The starting design is an 82-residue minibinder against LivF, the ATP-binding protein of a bacterial branched-chain amino acid transporter. Its single strand lies between two target strands, hydrogen-bonding to both backbones, while its two helices rest against the adjoining surface.

Target: MAEGLVMVPEGRGVFARMTITENLLMGAYTRKDKAGIQADIERMFGIFPRLKERKDQLAGTMSGGQQQMLAMARALMSQPKVLLLDEPSMGLSPIMVDKIFEVVSDVYALGVTMVLVEQNASRALALADRGYVMESGIITMTGPGQTLLSDPRVRAAYLGE

Starting design: PEDYTLEELIEAFREASEALVEADRREGVRIHVVINSGGPLRPRLDPDGSESQEIIERLLWAYAGIQEYLDREERERRRAAQ

Predicted complex (target, then binder):
């Protein structure tokens, strides 16, 4: 991971043969602040309570949605200034999609700048301070998330109206 | 695209990220959402776009380049193992 800057790519790059806690510690690999690392692990368990419940379980035995949560938590262990999330809800059940977006709100409270790439416009734009609609590599619309949600072009093309 | 090393792409990502944080601090923005209507996440840079649009385009361009580089390395490793 780049120092201070973190991407969470599409998919789930967890260390399947390591426990949940061990995966989190790998996100802090470059850090030397033992007490701070431990405090951040507890913060991750607060944001991601399902991970806490299974903290000693091997990551490979978890569902895809839970592995996505772990990948996000591991990325946050590096204390990033910018977190890029590449379609984090793709392929997840509706319940897990809801949880991903709840987590995005919690990460926002940590003061992390986030760039979220999604196809699900209604949920993602509801969170956005600024939205960008990209078609074939060209950004065709920009604006505050709420403005884009009410735009007839967005509603027709991306919200099923 | 092939003219960029992984290190150059990572530096481009870092520079765009720093610019985004600085612009966001001025405007009080923290969550940017990109709705991608399909196809690869590979923006064209628009010189007439706003500051935030340009920064997001550069960030995504660098990200896509890094992902493509890593995908090529993985495919080459698998072929060499055959």
């Amino acid at each position: 991971m780049a120092e201070g800057l973190v991407m969470v790519p599409e998919g789930r790059g967890v260390f399947a043969r390591m426990t949940i806690t061990e995966n989190l510690l790998m996100g802090a690999y470059t850090r030397k602040d033992k007490a701070g690392i431990q405090a951040d692990i507890e913060r991750m368990f607060g944001i991601f309570p399902r991970l806490k419940e299974r903290k000693d379980q091997l990551a490979g035995t978890m569902s895809g949605g839970q592995q996505q949560m772990l990948a996000m938590a591991r990325a946050l262990m590096s204390q990033p200034k910018v977190l890029l999330l590449d379609e984090p809800s793709m392929g997840l059940s509706p319940i897990m999609v809801d949880k991903i977006f709840e987590v995005v709100s919690d990460v926002y409270a940590l003061g992390v700048t986030m760039v979220l790439v999604e196809q699900n416009a209604s949920r993602a734009l509801a969170l956005a301070d600024r939205g960008y609609v990209m078609e074939s590599g060209i950004i065709t619309m920009t604006g505050p998330g709420q403005t884009l949600l009410s735009d007839p072009r967005v509603r027709a093309a991306y919200l099923g109206e | 695209p092939e003219d960029y090393t992984l290190e150059e792409l990572i530096e481009a990502f870092r520079e765009a990220s720093e610019a985004l944080v600085e612009a966001d601090r001025r405007e009080g923005v923290r969550i940017h959402v990109v709705i991608n209507s399909g196809g690869p996440l590979r923006p064209r840079l628009d010189p007439d776009g706003s500051e935030s649009q340009e920064i997001i385009e550069r960030l995504l361009w660098a990200y896509a380049g890094i992902q493509e580089y890593l995908d090529r390395e993985e495919r080459e490793r698998r072929r060499a193992a055959q």

All structures and binding outcomes here come from prediction rather than measurement.

## Design 1

Binder Val21, in the first helix, grazes target Lys81, Val82 and Thr113. What does alanine in its place do?

Predicted affinity holds steady, and the starting design stays. Alanine grazes the same residues, suggesting that valine's extra carbons contribute little.

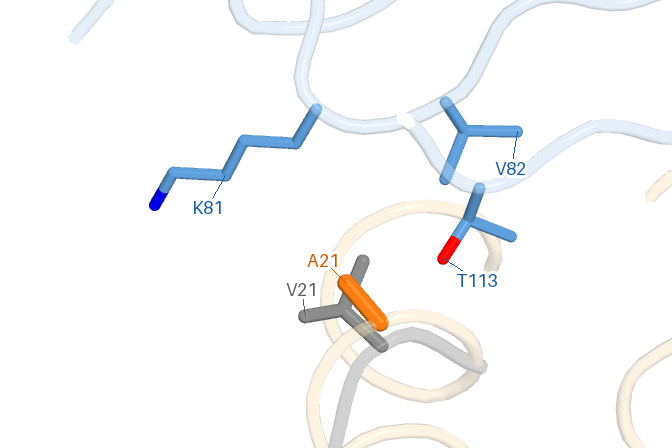
Alanine (orange) in place of Val21 (gray), with target Lys81, Val82 and Thr113 (blue). Each close-up shows one of several predicted models, with close polar atoms joined by dashes; the discussion ignores those that don't recur across predictions.

## Design 2

First-helix Phe13 rests against target Leu5, Met7 and Leu84. How does tyrosine in its place fare?

Computed binding goes up, making this the best design so far. Of those partners tyrosine retains only Leu5, while binder Leu20 gains target Val82 and binder Val21 gains target Lys81. The added hydroxyl may resettle the helix.

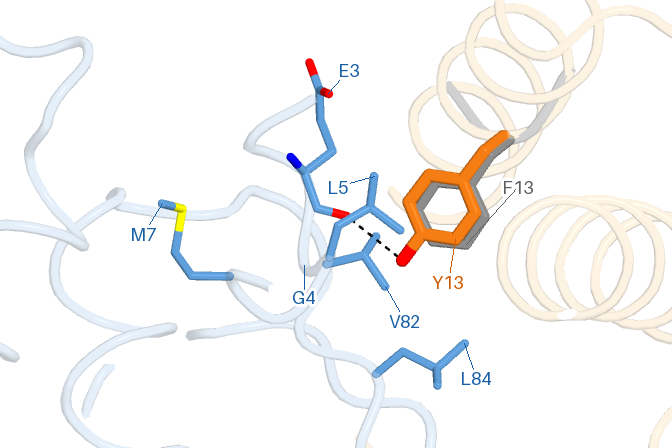
Tyrosine in place of Phe13, with target Leu5, Met7 and Leu84.

## Design 3

What follows from valine in place of Tyr13, which touches target Leu5, and phenylalanine in place of loop residue Leu41, which touches target Val117 and Met134?

The pair scores below the best design so far. Both positions keep their partners, but binder Leu20 loses target Val82 and binder Leu59 loses target Val115. Either size change could loosen the helices' packing.

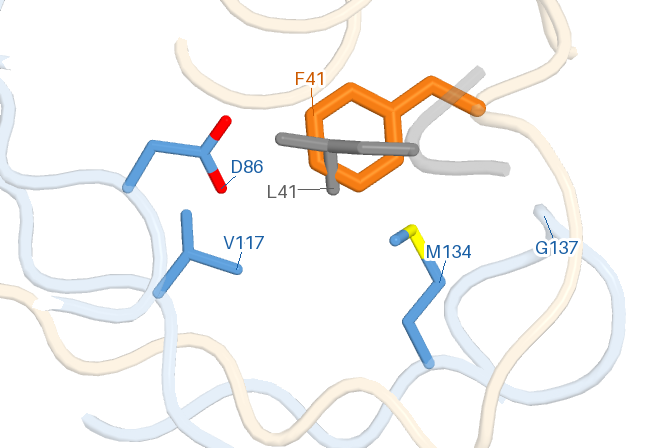
Phenylalanine in place of Leu41, with target Val117 and Met134.

## Design 4

Binder Arg14 and Arg42 only skim target Glu3 and Gly137, respectively. What about lysine in place of Arg14 and asparagine in place of Arg42?

The calculation has no real preference, so neither is kept. Both new side chains remain peripheral, which probably explains the tolerance.

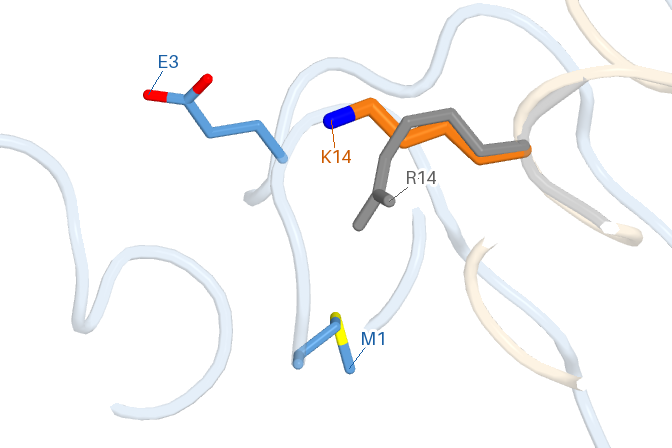
Lysine in place of Arg14, with target Met1 and Glu3.

## Design 5

First-helix Ser17 meets target Val82, and binder loop residue Val29 meets target Asp129. What happens with phenylalanine in place of Ser17 and tyrosine in place of Val29?

Predicted affinity falls sharply. Phenylalanine adds target Gly4, Leu5 and Lys81, and tyrosine adds target Arg130. These extra contacts may reflect crowding by either ring.

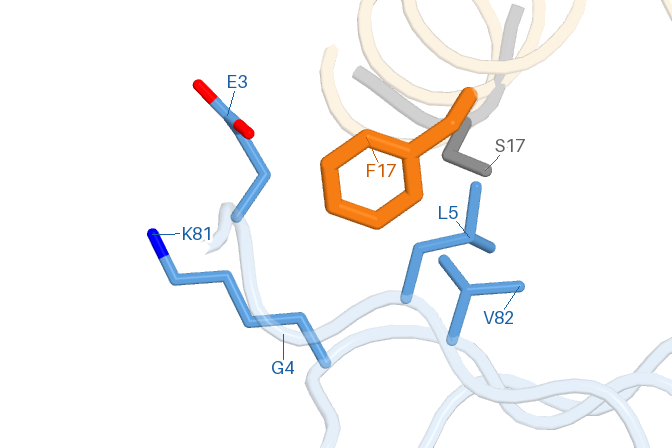
Phenylalanine in place of Ser17, with target Leu5, Lys81 and Val82.

## Design 6

Binder loop residue Arg30 lies against target Tyr108, while second-helix Tyr63 touches target Leu84 and hydrogen-bonds to target Asp86. How does leucine in place of each compare?

It is far inferior by the score. Binder Leu30 preserves the backbone bonds and packing, but Leu63 has no hydroxyl and loses target Asp86. Removing either polar group could be responsible.

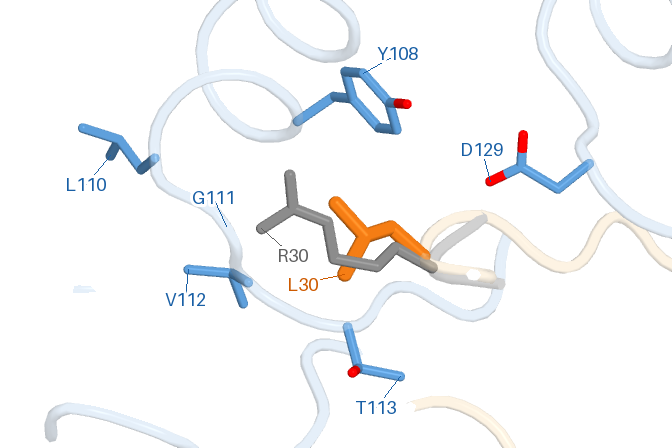
Leucine in place of Arg30, with target Tyr108, Gly111 and Asp129.

## Design 7

On the binder strand, Ile31 contacts target Tyr108, Met114 and Ala128, while second-helix Ser52 brushes target Arg130 and Tyr132. What comes of leucine in place of Ile31 and alanine in place of Ser52?

Predicted affinity rises, and both substitutions carry forward. Leucine keeps the backbone bonds and also reaches target Leu127, while alanine remains marginal. Leucine's shape may suit this hydrophobic patch, though neither change is tested alone.

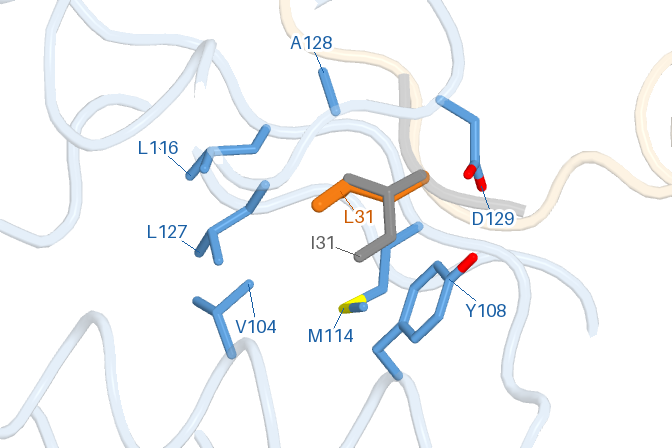
Leucine in place of Ile31, with target Tyr108, Met114 and Leu127.

## Design 8

What about lysine in place of Ile10, which touches target Leu5, and arginine in place of Leu31, which occupies that hydrophobic patch?

Computed binding is about level, and neither is adopted. Lysine still touches Leu5. Arginine gives up packing with target Met114 and Ala128 but forms a salt bridge to target Asp129 and a hydrogen bond to the Leu127 backbone, perhaps an even trade.

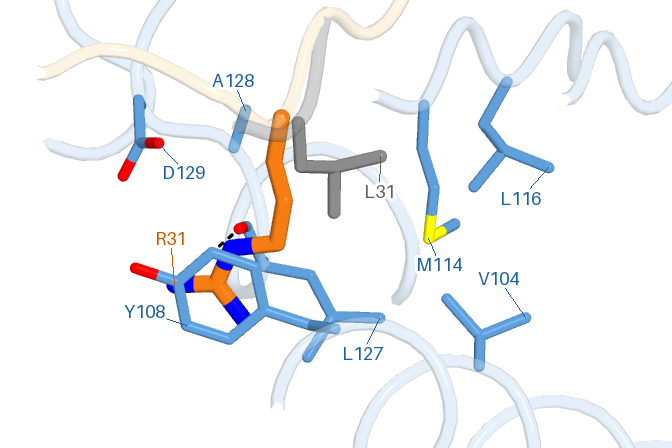
Arginine in place of Leu31, with target Tyr108, Leu127 and Asp129.

## Design 9

First-helix Glu18 forms a salt bridge with target Lys81. What does aspartate in its place do?

It scores alongside the best design so far, which stands. The salt bridge survives, so the shorter acid apparently suffices.

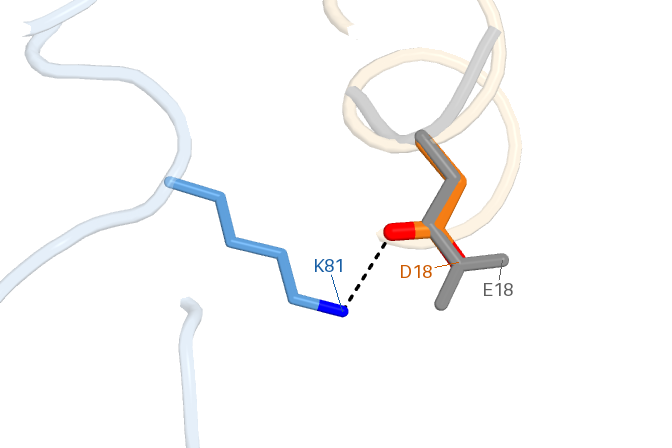
Aspartate in place of Glu18, with target Lys81.

## Design 10

Binder Asn36 pairs with the backbone of target Glu118 and touches target Met134, while binder Ala52 skims target Arg130 and Tyr132. How do serine in place of Asn36 and leucine in place of Ala52 fare?

Predicted affinity hardly moves, and neither is retained. Serine loses Met134 but keeps the backbone pairing, which may matter more. Leucine makes only glancing contact.

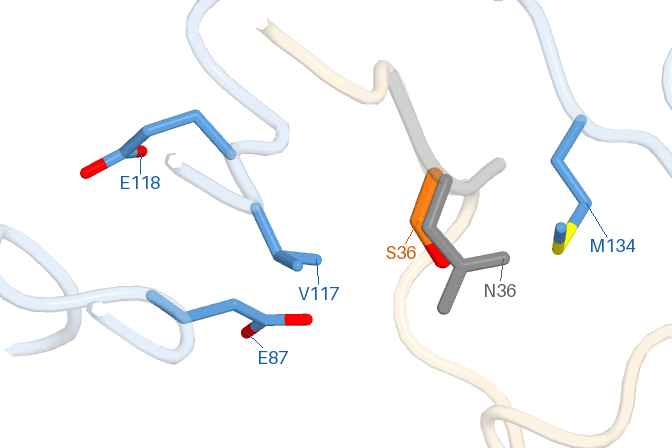
Serine in place of Asn36, with target Glu118 and Met134.

## Design 11

What happens with leucine in place of Ser17, beside target Val82, and phenylalanine in place of second-helix Leu60, which grazes target Leu84, Val115 and Val117?

The calculation strongly disfavors the pair. Phenylalanine now presses against those residues and leucine adds target Leu5, but binder Ile10 and Tyr13 lose contacts. As in Design 5, bulk at position 17 may displace the first helix.

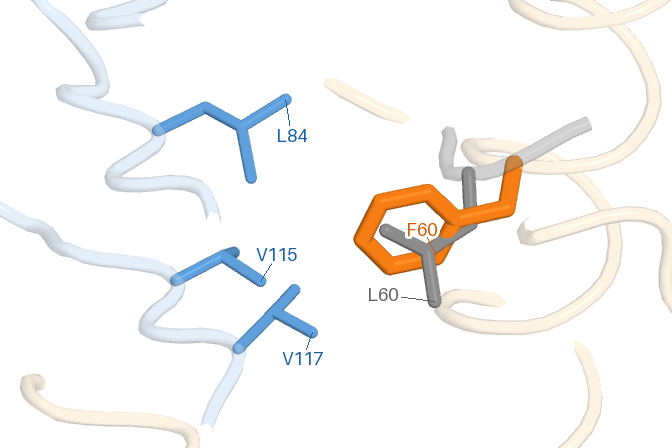
Phenylalanine in place of Leu60, with target Leu84, Val115 and Val117.

## Design 12

Binder Arg30 hydrogen-bonds to the backbone of target Tyr108, and binder Val34 nestles against target Val117, Tyr132 and Met134. What follows from isoleucine in place of Arg30 and arginine in place of Val34?

Computed binding goes down steeply. Isoleucine cannot make that side-chain bond, and the new arginine loses Tyr132. The missing bond, a charge in hydrophobic surroundings, or both may be the cause.

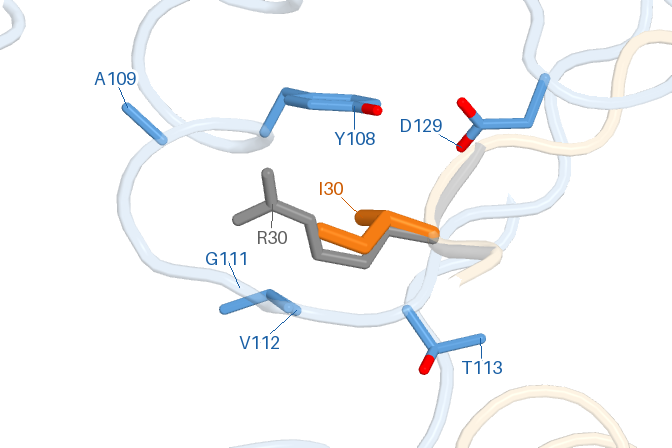
Isoleucine in place of Arg30, with target Tyr108, Gly111 and Asp129.

## Design 13

Binder Leu31 fills its patch and pairs with the backbones of target Asp129 and Arg130, while second-helix Glu57 touches target Ile139. What about proline in place of Leu31 and leucine in place of Glu57?

This design is inferior by the score. Leucine keeps Ile139, but proline retains only target Tyr108. Lacking an amide hydrogen, proline likely disrupts the strand pairing that isoleucine, leucine and arginine all support.

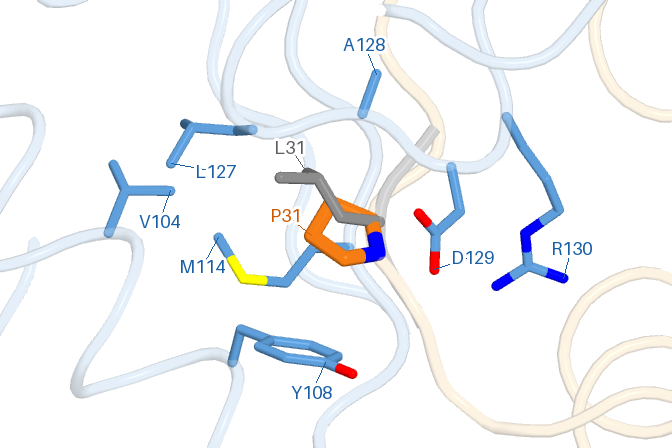
Proline in place of Leu31, with target Tyr108, Asp129 and Arg130.

## Design 14

First-helix Leu20 touches target Val82 and Thr113, and binder Val33 sits among target Leu116, Ala124, Leu125 and Ala128. How do histidine in place of Leu20 and isoleucine in place of Val33 compare?

They score far below the best design so far. Histidine trades Thr113 for target Val115, while isoleucine keeps valine's partners. A polar ring may suit this nonpolar surface poorly, or isoleucine may overfill its pocket.

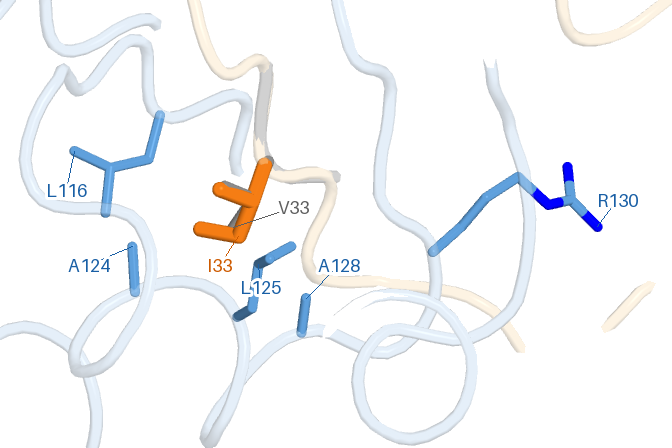
Isoleucine in place of Val33, with target Leu116, Ala124, Leu125 and Ala128.

## Design 15

Neither Ala23 nor Tyr69, on the binder's helices, steadily contacts the target. What comes of tyrosine in place of Ala23 and histidine in place of Tyr69?

The pair is superior by the score and carries forward. Tyrosine lies against target Arg130, binder Asp24 hydrogen-bonds to target Thr113, and histidine finds no steady partner. Aromatic rings pack well with arginine, a plausible explanation, although histidine could also contribute.

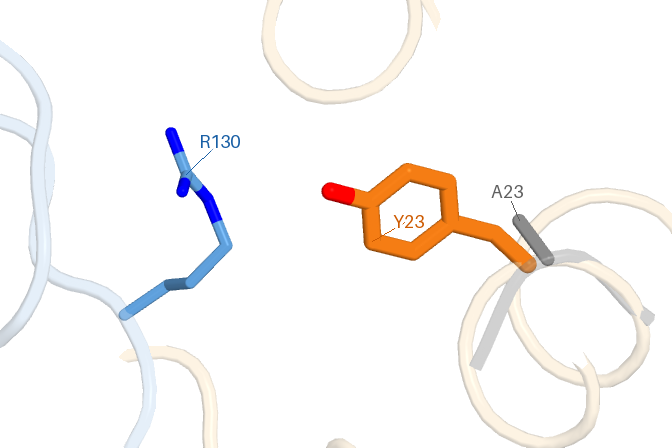
Tyrosine in place of Ala23, with target Arg130.

## Design 16

What does alanine in place of Val33 do in the pocket formed by target Leu116, Ala124, Leu125 and Ala128?

Computed binding is essentially unchanged, and valine stays. Alanine touches only Ala124 but preserves the backbone bonds to target Arg130 and Tyr132, suggesting that the pocket need not be full.

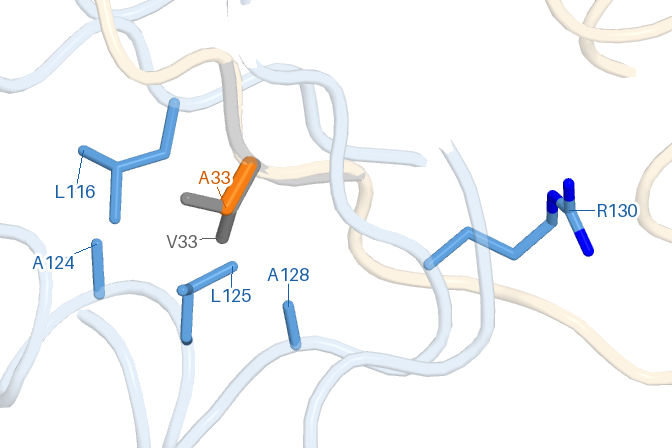
Alanine in place of Val33, with target Leu116, Ala124, Leu125 and Ala128.

## Design 17

Binder loop residue Ser37 hydrogen-bonds to target Met134 and touches target Tyr158, while binder Pro43 brushes target Met134 and Gly137. What about glycine in place of Ser37 and valine in place of Pro43?

The result is a near tie by the score, so neither is kept. Glycine retains only the backbone bond to Met134, and valine settles against that residue, possibly compensating.

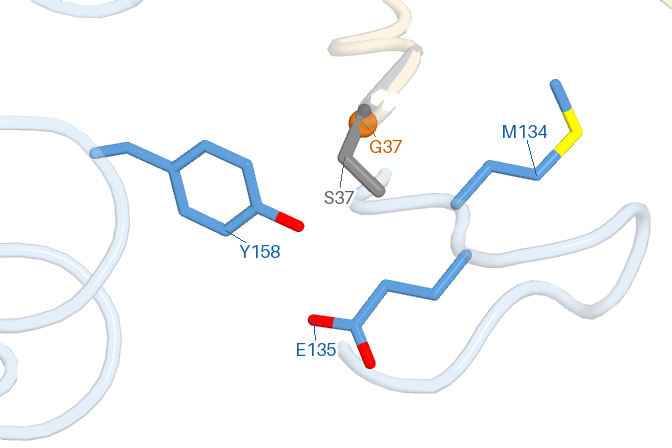
Glycine in place of Ser37, with target Met134 and Tyr158.

## Design 18

How does arginine fare in place of Ser37, whose hydroxyl bonds to the backbone of target Met134?

Predicted affinity stays much the same, and serine remains. Arginine keeps the backbone pairing and the contact with target Tyr158, so the hydroxyl seems dispensable.

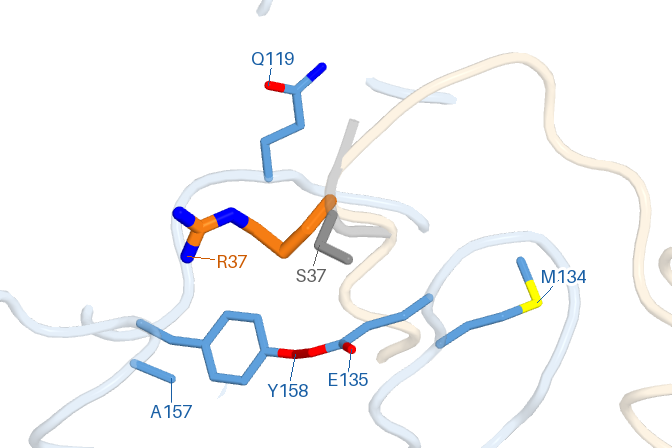
Arginine in place of Ser37, with target Met134 and Tyr158.

## What the predictions favor

Design 15 is the best overall, with predicted affinity far above that of the start. It carries the substituted residues Tyr13, Tyr23, Leu31, Ala52 and His69, and its interface is modelled with confidence.

Final design: PEDYTLEELIEAYREASEALVEYDRREGVRLHVVINSGGPLRPRLDPDGSEAQEIIERLLWAYAGIQEHLDREERERRRAAQ

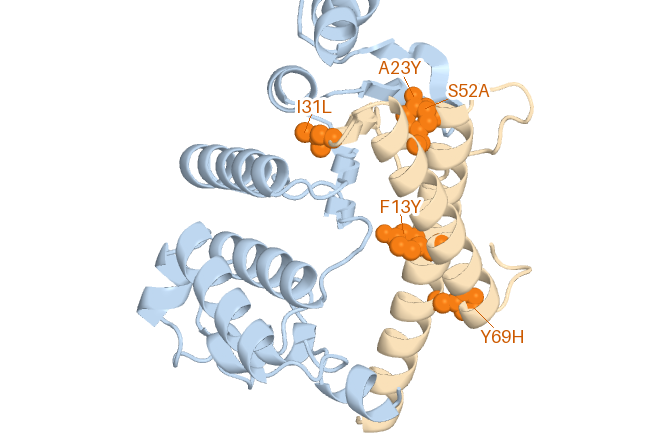
The final complex, with the target pale blue, the binder pale orange and side chains that differ from the start as orange spheres.

The predictions favor a binder strand, positions 31 to 36, whose backbone pairs with the target on both sides. Leucine or arginine serves at 31 and valine or alanine at 33, while binder His32, Val34 and Ile35 cover the surface around target Tyr132 and Met134. On the helices, they favor tyrosine at 13, probably tyrosine at 23, and either acid at 18. Binder positions 14, 21, 37 and 42 tolerate the changes tried.

Paired substitutions suggest, less certainly, keeping a small residue at 17, leucine at 20, and the hydrogen-bonding side chains of binder Arg30 and Tyr63. They also argue against proline in the strand, charge at 34, and added bulk at 33 or 60, even where it brings more contact.